The chemical problem at this site was to cover exposed hydrophobic side chains while also satisfying the backbone groups and charges scattered among them. The target was a phenylalanyl-tRNA synthetase beta chain core domain-containing protein from flowering plants (Mesangiospermae), and the binder was an 82-residue minibinder. All structures and binding effects came from evaluating modelled interfaces, and none was measured.

Target sequence: MHMFTHRYFTGRTMFLGQVARAGYMEVLTFVLTSHEENFDMLNRTDDGNKAVIIANPRTSEFEVVRSSLMSCLLKTLKHNIDHPRPIKIFEVGDVVSLDTSRDVGASNNRRLAALYCNSNSGFEEIMGLVDRIVKIVTHSPRIKFGQTYYVPSSEPEFFTKRQCKIVTSDGKQVGYLGIVHAEVLRKFGIPDPCTFVEIDIEALL

Starting binder sequence: GLKAEVYPAKNPEAGVSVIKIFDEDTGELLALFLILPEKKNRYYVIFQDKRRRKSETYEFSSDELEEGIERRYEEFKRRRRR

Folding the sequences together gives this model.
Amino acid sequence: MHMFTHRYFTGRTMFLGQVARAGYMEVLTFVLTSHEENFDMLNRTDDGNKAVIIANPRTSEFEVVRSSLMSCLLKTLKHNIDHPRPIKIFEVGDVVSLDTSRDVGASNNRRLAALYCNSNSGFEEIMGLVDRIVKIVTHSPRIKFGQTYYVPSSEPEFFTKRQCKIVTSDGKQVGYLGIVHAEVLRKFGIPDPCTFVEIDIEALL
Amino acid sequence: GLKAEVYPAKNPEAGVSVIKIFDEDTGELLALFLILPEKKNRYYVIFQDKRRRKSETYEFSSDELEEGIERRYEEFKRRRRR
């Protein structure tokens, strides 16, 4: 047996069951994406210090290693837009960022992300999912994760006042969630309201 | 056949590289390895097969890296042949 990602596998198994029981369908998406999808289409800006960009790519479609699971899930939703509502999908996977604590290097980070799409945005649905995930962690005797709080945020990919950071009692941000901005939905061709959450599952374990 | 191409990050000191695996005749991207340093003499490797929608993750020592990648690539080739 030559699978060497034991910690990742263990954490993934713990969360997969609970998210699936909440009615979310697991998806597995490609780690390479375009610069537009990783930044502009999410209303995010690239300051040059965040994403790993591939030198001399054949095509812009596969030039950036994803910095978040958000674009991957929005694209998946678009490809499945004809499914009955609500559409509920999730992914547990890696994102990669440049390591700003050094001039060189990069780090991977294991995220859990979920997307809810319906005639209403489902903000409370996603908050309920977060509460469930946090409850799994806080009831584990091997995990030293304290209470979480929701702190207001003002990120451009979400509607104003319809978004928050997920913060632990020691002040560490472990995730974020929000109602996806209409401009982002338009750029991805999604006609229905959505709520998105992304959580650093390594920070929870 | 298949063609494998190696792409470094724009900042090569980041230590990240990607091996893209193409269908030589159509130019279609079929699979990739994402290779990034985890710590001294350790690498984190993500292998993704686009058509089978599979994603596997591995940790290899520097001594294991080449063989680990070669074994995954040979398995991928075998699955495409009959």

Each mutant was built on, and compared with, the best binder so far, called the parent sequence.

The first mutant carried Lys54Leu, in the binder's fifth strand, where the lysine had no consistent contact with the target. Its predicted binding surpassed that of the parent sequence, and the substitution was kept. The leucine made no consistent contact either, so the interface did not explain the gain.

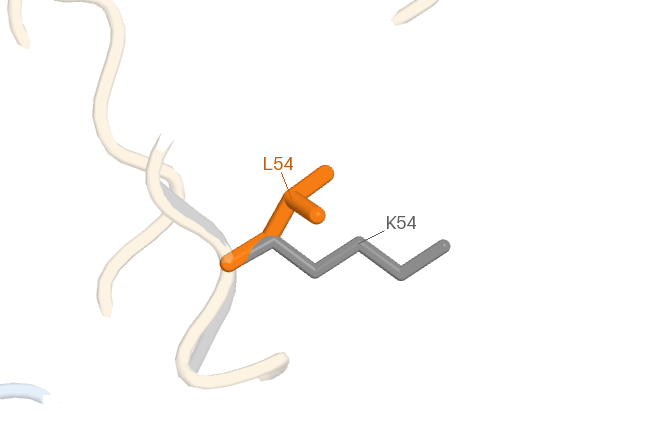
The binder's Lys54Leu site, with the old side chain gray and the new one orange; target residues, blue in the close-ups, are too distant to appear here. The close-ups each come from a single predicted structure, whose polar contacts are dashed; a bond that most other predictions lack is treated as absent in the text.

The next mutant combined Lys3Arg, Glu5Asp, Leu32Phe and Gln48Ala. In the binder's first strand, Lys3 lay near the like charge of target Arg58, with which Glu5 formed a salt bridge. Binder Leu32 rested against target Phe30, Val31 and Leu32, while Gln48 touched the first two and hydrogen-bonded to the backbone of target Thr29 and Val31. Together, the substitutions were predicted to impair binding severely. The mutant could not be placed reliably on the target. Crowding by phenylalanine and the loss of the glutamine amide were plausible causes, though neither was isolated.

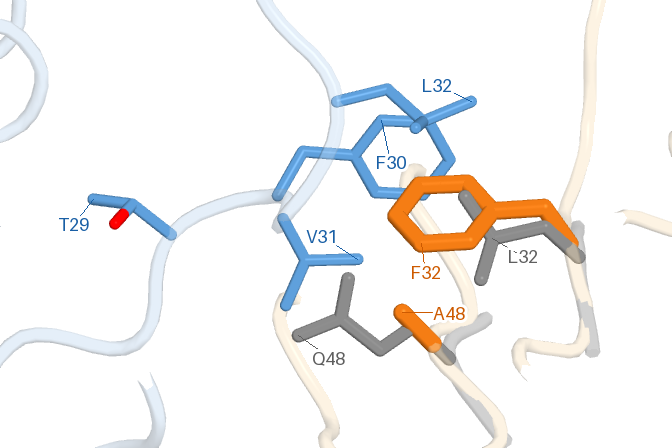
Leu32Phe and Gln48Ala, superimposed on the parent's pose, with target Thr29, Phe30, Val31 and Leu32.

Ala14Gly changed a binder loop residue that grazed target Leu98, Gly105 and Ala106. Against the parent sequence, this mutant was computed to bind more weakly. The glycine only brushed target Val104, although binder Asn11 gained a backbone hydrogen bond to target Ile53 and binder Pro12 met target Val52 and Leu98. Glycine may have loosened the loop at a cost that these contacts did not repay.

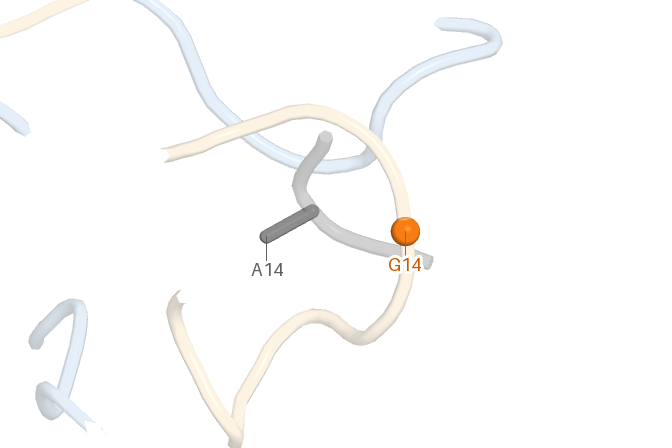
Ala14Gly, with the old binder superimposed on the new pose and no target residue near enough to show.

Glu5Gln, Lys10Phe, Tyr44Phe and Arg53Leu came together. Binder Glu5 paired with target Arg58, Lys10 lay against target Ile53 and Ala55 with a backbone bond to the former, and Arg53 skimmed target Leu28. Binder Tyr44, in the fourth strand, hydrogen-bonded to target Asp94 and Arg110. Modelled binding fell far behind that of the parent sequence. Phe10 and Leu53 preserved the old contacts, but Gln5 lost the salt bridge, and Phe44 stayed against target Asp94 and Asn108 without the hydrogen bonds. Binder Tyr7 also left target Pro57. Removing a charge and a hydroxyl from their partners probably contributed.

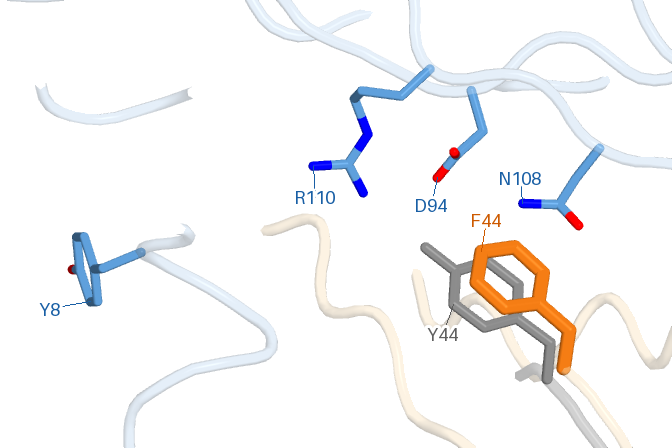
Tyr44Phe with target Tyr8, Asp94, Asn108 and Arg110.

Leu36Asn replaced a residue in the binder's third strand that sat against target Val96. This substitution was predicted to impair binding greatly, and no dependable bound arrangement emerged. Asparagine is close to leucine in size, so the likely problem was polarity: an amide gives up water and gets little back from a valine.

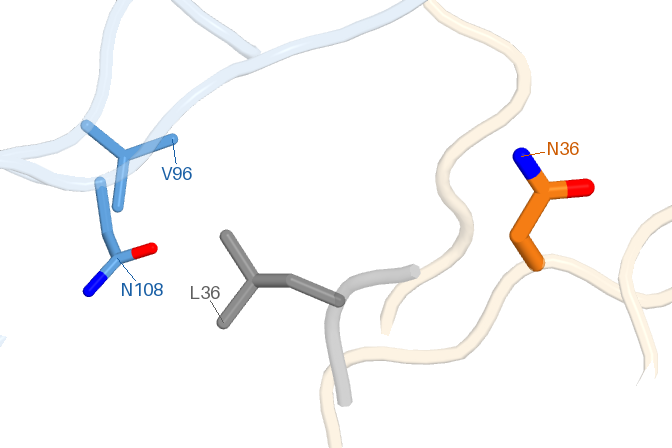
Leu36Asn, superimposed on the parent's pose, with target Val96 and Asn108.

Another mutant joined Asn11Gln, Phe22Tyr, Leu29Met and Thr57Glu. In the binder, Asn11 had no lasting target contact, Phe22 leaned on target Arg58, Leu29 lay against target Phe30 and Phe62, and Thr57 only approached target Phe4, Asp94 and Arg110. The mutant was expected to bind more tightly than the parent sequence, and it became the new parent.

Gln11 hydrogen-bonded to the backbone of target Ala51 and Ile53 and touched target Leu98, while Glu57 formed a salt bridge with target Arg110. Tyr22 and Met29 kept their predecessors' partners, and the backbone of binder Glu38 gained a hydrogen bond to target Arg102. The longer amide and the new carboxylate offered a reasonable explanation, but no substitution could be credited separately.

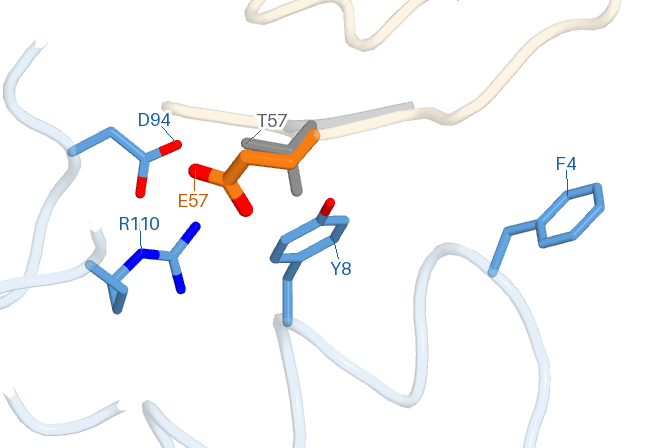
Thr57Glu with target Phe4, Tyr8, Asp94 and Arg110.

Leu30Gln altered a third-strand binder residue that made only glancing contact with target Phe30. Predicted binding resembled that of the parent sequence, which was retained. The glutamine made the same marginal contact, suggesting that the position was too peripheral for polarity to matter much.

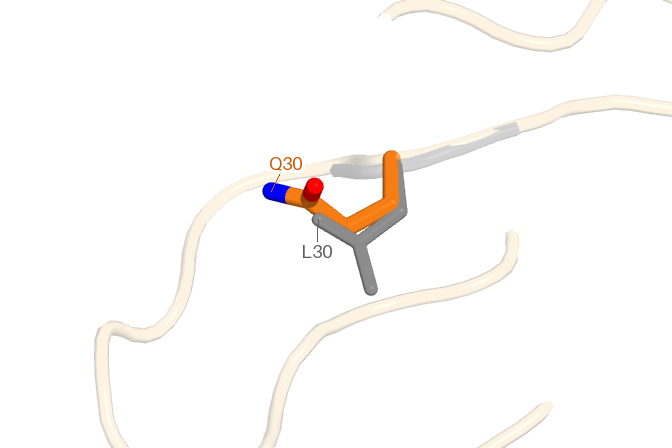
Leu30Gln, with no target residue near enough to show.

Ile46His changed a fourth-strand binder residue that rested against target Asp94. In the model, it impaired binding sharply. The binder shifted, and the histidine lay against target Val52 instead. Binder Met29 lost target Phe30, binder Leu32 lost target Val31, and binder Tyr44 lost its hydrogen bond to target Asp94. The flat, polar ring apparently could not fill the isoleucine's place, even with a carboxylate nearby.

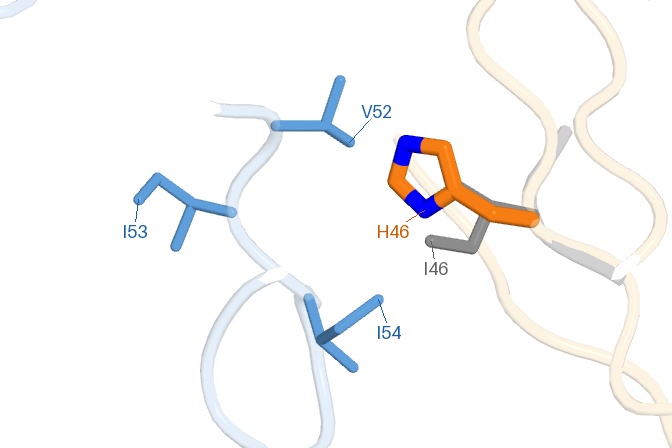
Ile46His, with the old binder superimposed on the new pose, beside target Val52, Ile53 and Ile54.

Ala9Gly, Pro37His, Glu38Ser and Tyr44Ala followed. Binder Ala9 skimmed the target from Val52 to Ala55, and Pro37 touched target Val104. Binder Glu38 paired with target Arg7 and bonded through its backbone to target Arg102, while Tyr44 lay among target Tyr8, Asp94 and Asn108, hydrogen-bonding to Asp94 and Arg110. This mutant was computed to bind more weakly than the parent sequence. Gly9 and His37 changed little, but Ser38 and Ala44 merely brushed target Val104 and Asn108, respectively. New contacts from binder Leu36 and Ile46 seemingly failed to offset the lost polar bonds.

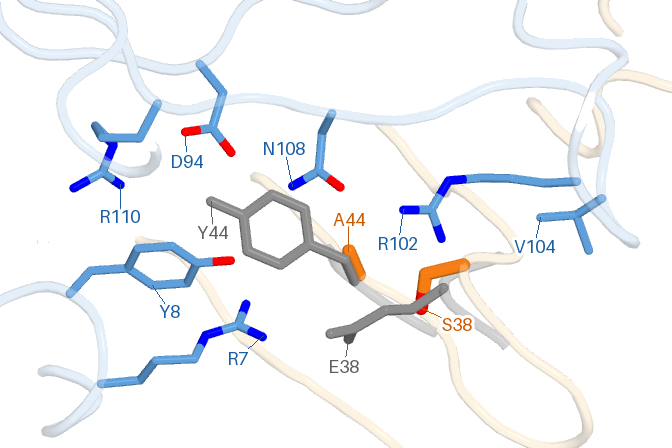
Tyr44Ala and Glu38Ser with target Arg7, Tyr8, Asp94, Arg102, Val104, Asn108 and Arg110.

The next set was Glu13Met, Ala14Asn, Ala31Leu and Glu38Asp. Binder Glu13 and Ala14 lightly touched the target around Gly105, Ala31 grazed target Phe30, and Glu38 engaged target Arg7 and Arg102. Predicted binding trailed that of the parent sequence by a wide margin. Met13 remained marginal, Leu31 lost contact, and Asn14, like the earlier glycine, brushed only target Val104. The shorter Asp38 kept its backbone bond but moved its salt bridge from target Arg7 to Arg102. That exchange or a disturbed loop may have mattered, though the contacts hardly explained so large a drop.

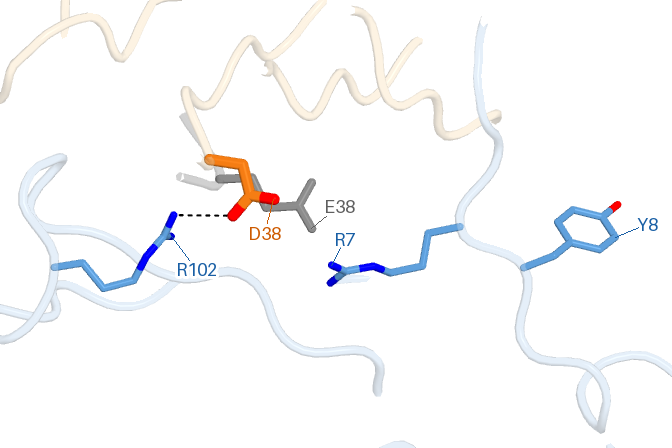
Glu38Asp with target Arg7, Tyr8 and Arg102.

Ala9Leu, Tyr22Glu, Leu34Met and Lys50Met were introduced together. Binder Ala9 lay loosely along the target strand around Ile53, Tyr22 leaned on target Arg58, Leu34 covered target Val31 and Val65, and Lys50 touched target Phe30. The set was predicted to impair binding heavily. Leu9 pressed against target Val52 and Ile54, Met34 kept both valines, and Met50 added target His2 and Phe4, but Glu22 formed no salt bridge with Arg58. The binder shifted, and its Tyr7, Val16 and Val18 lost target Asn56, Val52 and Leu32, respectively. The new contacts seemed to come at the expense of the existing fit.

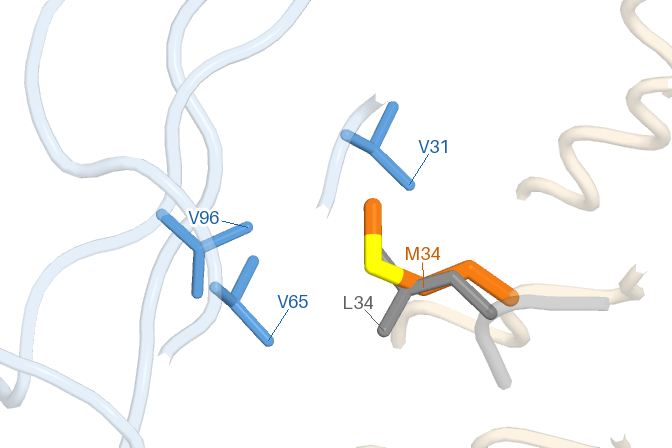
Leu34Met with target Val31, Val65 and Val96.

Arg53Asn replaced a fifth-strand binder residue that just reached target Leu28. The mutant and the parent sequence were expected to bind about equally, and the parent stayed. The asparagine sat more firmly against Leu28, but an amide probably gained little from that hydrocarbon surface.

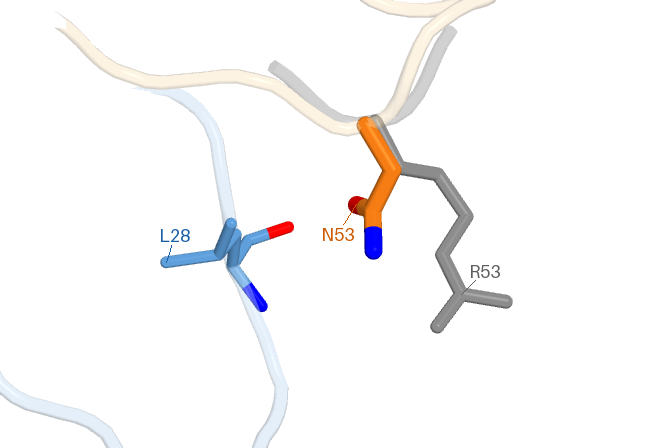
Arg53Asn with target Leu28.

Lys10Arg, Met29Arg, Leu34Ala and Glu59Met made up another mutant. Binder Lys10 lay along target Ile53 and Ala55, Met29 touched target Phe30 and Phe62, Leu34 covered target Val31 and Val65, and Glu59 paired with target Arg7. Modelled binding lagged far behind that of the parent sequence. Arg10 kept the lysine's contacts, including the backbone bond to Ile53. Arg29 lost Phe62, Ala34 scarcely reached Val31, and Met59 traded its salt bridge for contact with target Phe4. Binder Lys20, Tyr22 and Leu32 also lost contacts. Thinner hydrophobic coverage and the missing charge pair were both plausible causes.

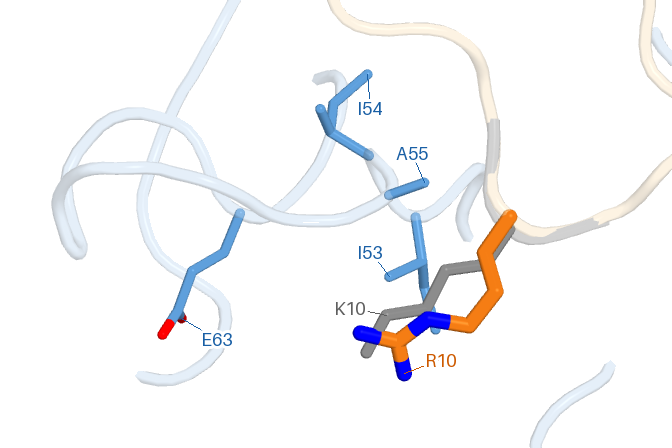
Lys10Arg with target Ile53, Ile54, Ala55 and Glu63.

Arg42Lys changed a fourth-strand binder residue with no persistent target contact. It had essentially no predicted effect on binding and was not kept. The lysine found no partner either, as might be expected of a like-charged replacement outside the interface.

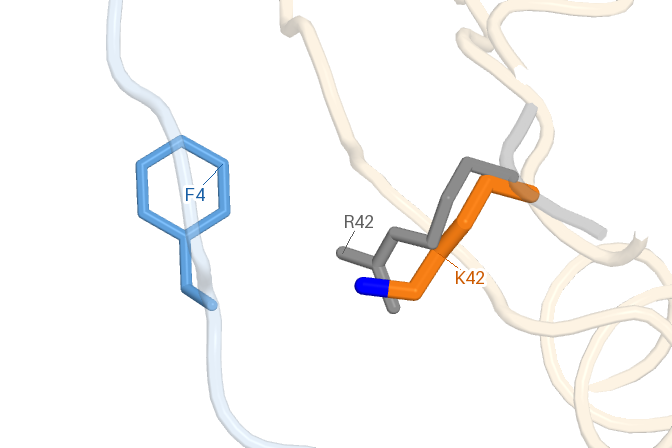
Arg42Lys with target Phe4.

Leu32Thr altered the third-strand binder residue that rested against target Phe30, Val31 and Leu32. Relative to the parent sequence, the mutant was computed to bind far more weakly, and its position on the target was uncertain. Short, polar threonine presumably could not cover this hydrophobic patch. Taken with the earlier phenylalanine mutant, this suggested a need for both leucine's shape and its nonpolar character.

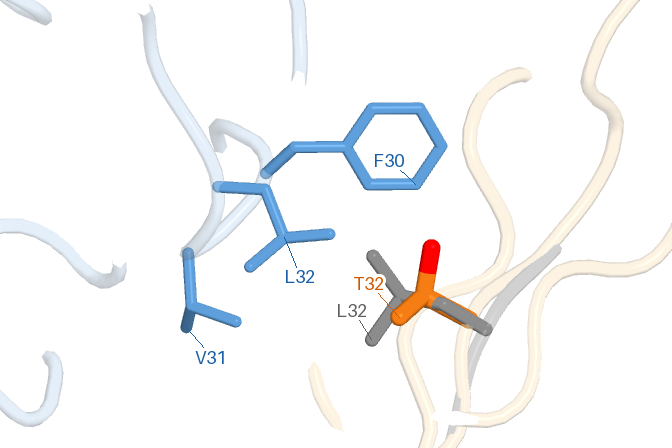
Leu32Thr, superimposed on the parent's pose, with target Phe30, Val31 and Leu32.

Pro8Met, Gln11Tyr, Gln48Val and Glu59Val changed residues that all made polar contacts. Binder Pro8 bonded backbone to backbone with target Ala55, Gln11 and Gln48 bonded to the target backbone around Ile53 and Val31, respectively, and Glu59 paired with target Arg7. Predicted binding fell well short of that of the parent sequence, a large loss that left no trustworthy complex to inspect. Removing both amides and the carboxylate probably left their target partners unsatisfied, but the shares could not be separated.

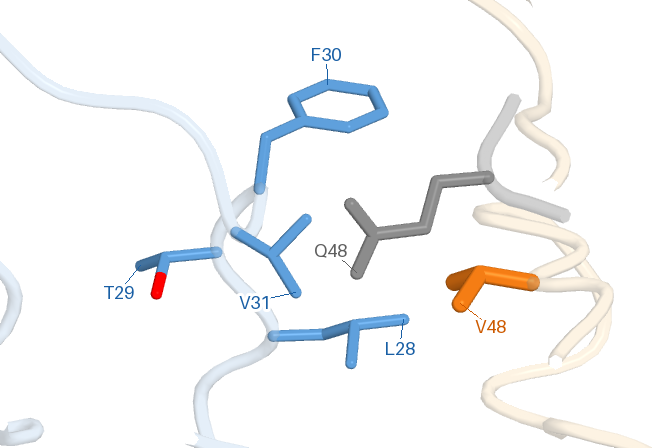
Gln48Val with target Leu28, Thr29, Phe30 and Val31.

Lys3Glu, Leu30Val, Leu32Gln and Tyr44Arg were also tested together. Binder Lys3 faced the like charge of target Arg58, Leu30 grazed target Phe30, Leu32 covered the hydrophobic patch, and Tyr44 bridged target Asp94 and Arg110. The combination was predicted to impair binding. Glu3 gained a salt bridge with Arg58 and Val30 lost contact, while Gln32 retained only target Leu32. Arg44 paired with Asp94 but sat near the positive Arg110, and binder Glu57 now lay near the negative Asp94. Repulsion and poorer hydrophobic coverage may have outweighed the new salt bridges.

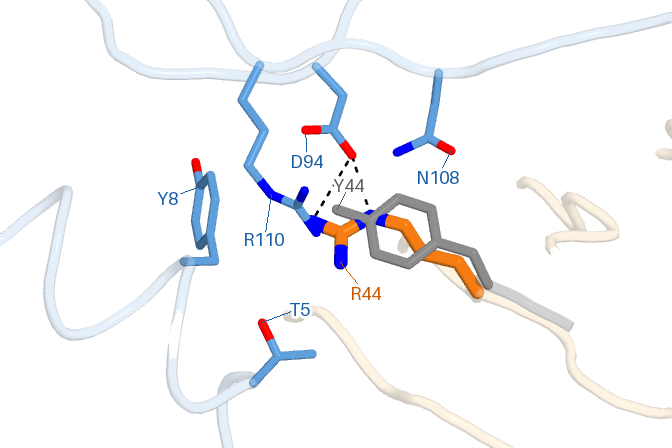
Tyr44Arg with target Thr5, Tyr8, Asp94, Asn108 and Arg110.

The best design overall carried Lys54Leu, Asn11Gln, Phe22Tyr, Leu29Met and Thr57Glu. It was predicted to bind better than the starting binder, with a confidently modelled interface.

Final binder sequence: GLKAEVYPAKQPEAGVSVIKIYDEDTGEMLALFLILPEKKNRYYVIFQDKRRRLSEEYEFSSDELEEGIERRYEEFKRRRRR

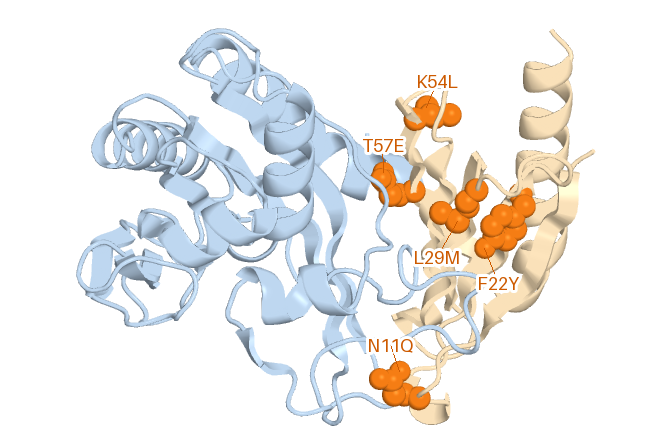
The final complex, with the target pale blue, the binder pale orange and the side chains that differ from the start as orange spheres.

For this target, the predictions favored aliphatic side chains at the center of the interface. Single substitutions gave the clearest support to binder Leu32 over target Phe30, Val31 and Leu32, binder Leu36 against target Val96, and binder Ile46 beside target Asp94. Combined mutants suggested keeping hydrophobic bulk at binder positions 29 and 34 as well.

Around that center, the favored binder matched polar groups closely, although this evidence came from grouped substitutions. Its Gln11 and Gln48 satisfied exposed target backbone, alongside main-chain bonds from its residues 8 and 10. Its Tyr44 offered a neutral hydroxyl suited to the opposite charges of target Asp94 and Arg110. Its glutamates met target arginines: Glu5 with Arg58, Glu57 with Arg110, and Glu38 and Glu59 with Arg7.

Binder positions 30, 42 and 53 tolerated the single changes tried, and leucine was favored at 54 for no evident reason. The predictions argued against polar replacements in the aliphatic center, glycine at binder position 14, and new contacts gained at the cost of the established fit.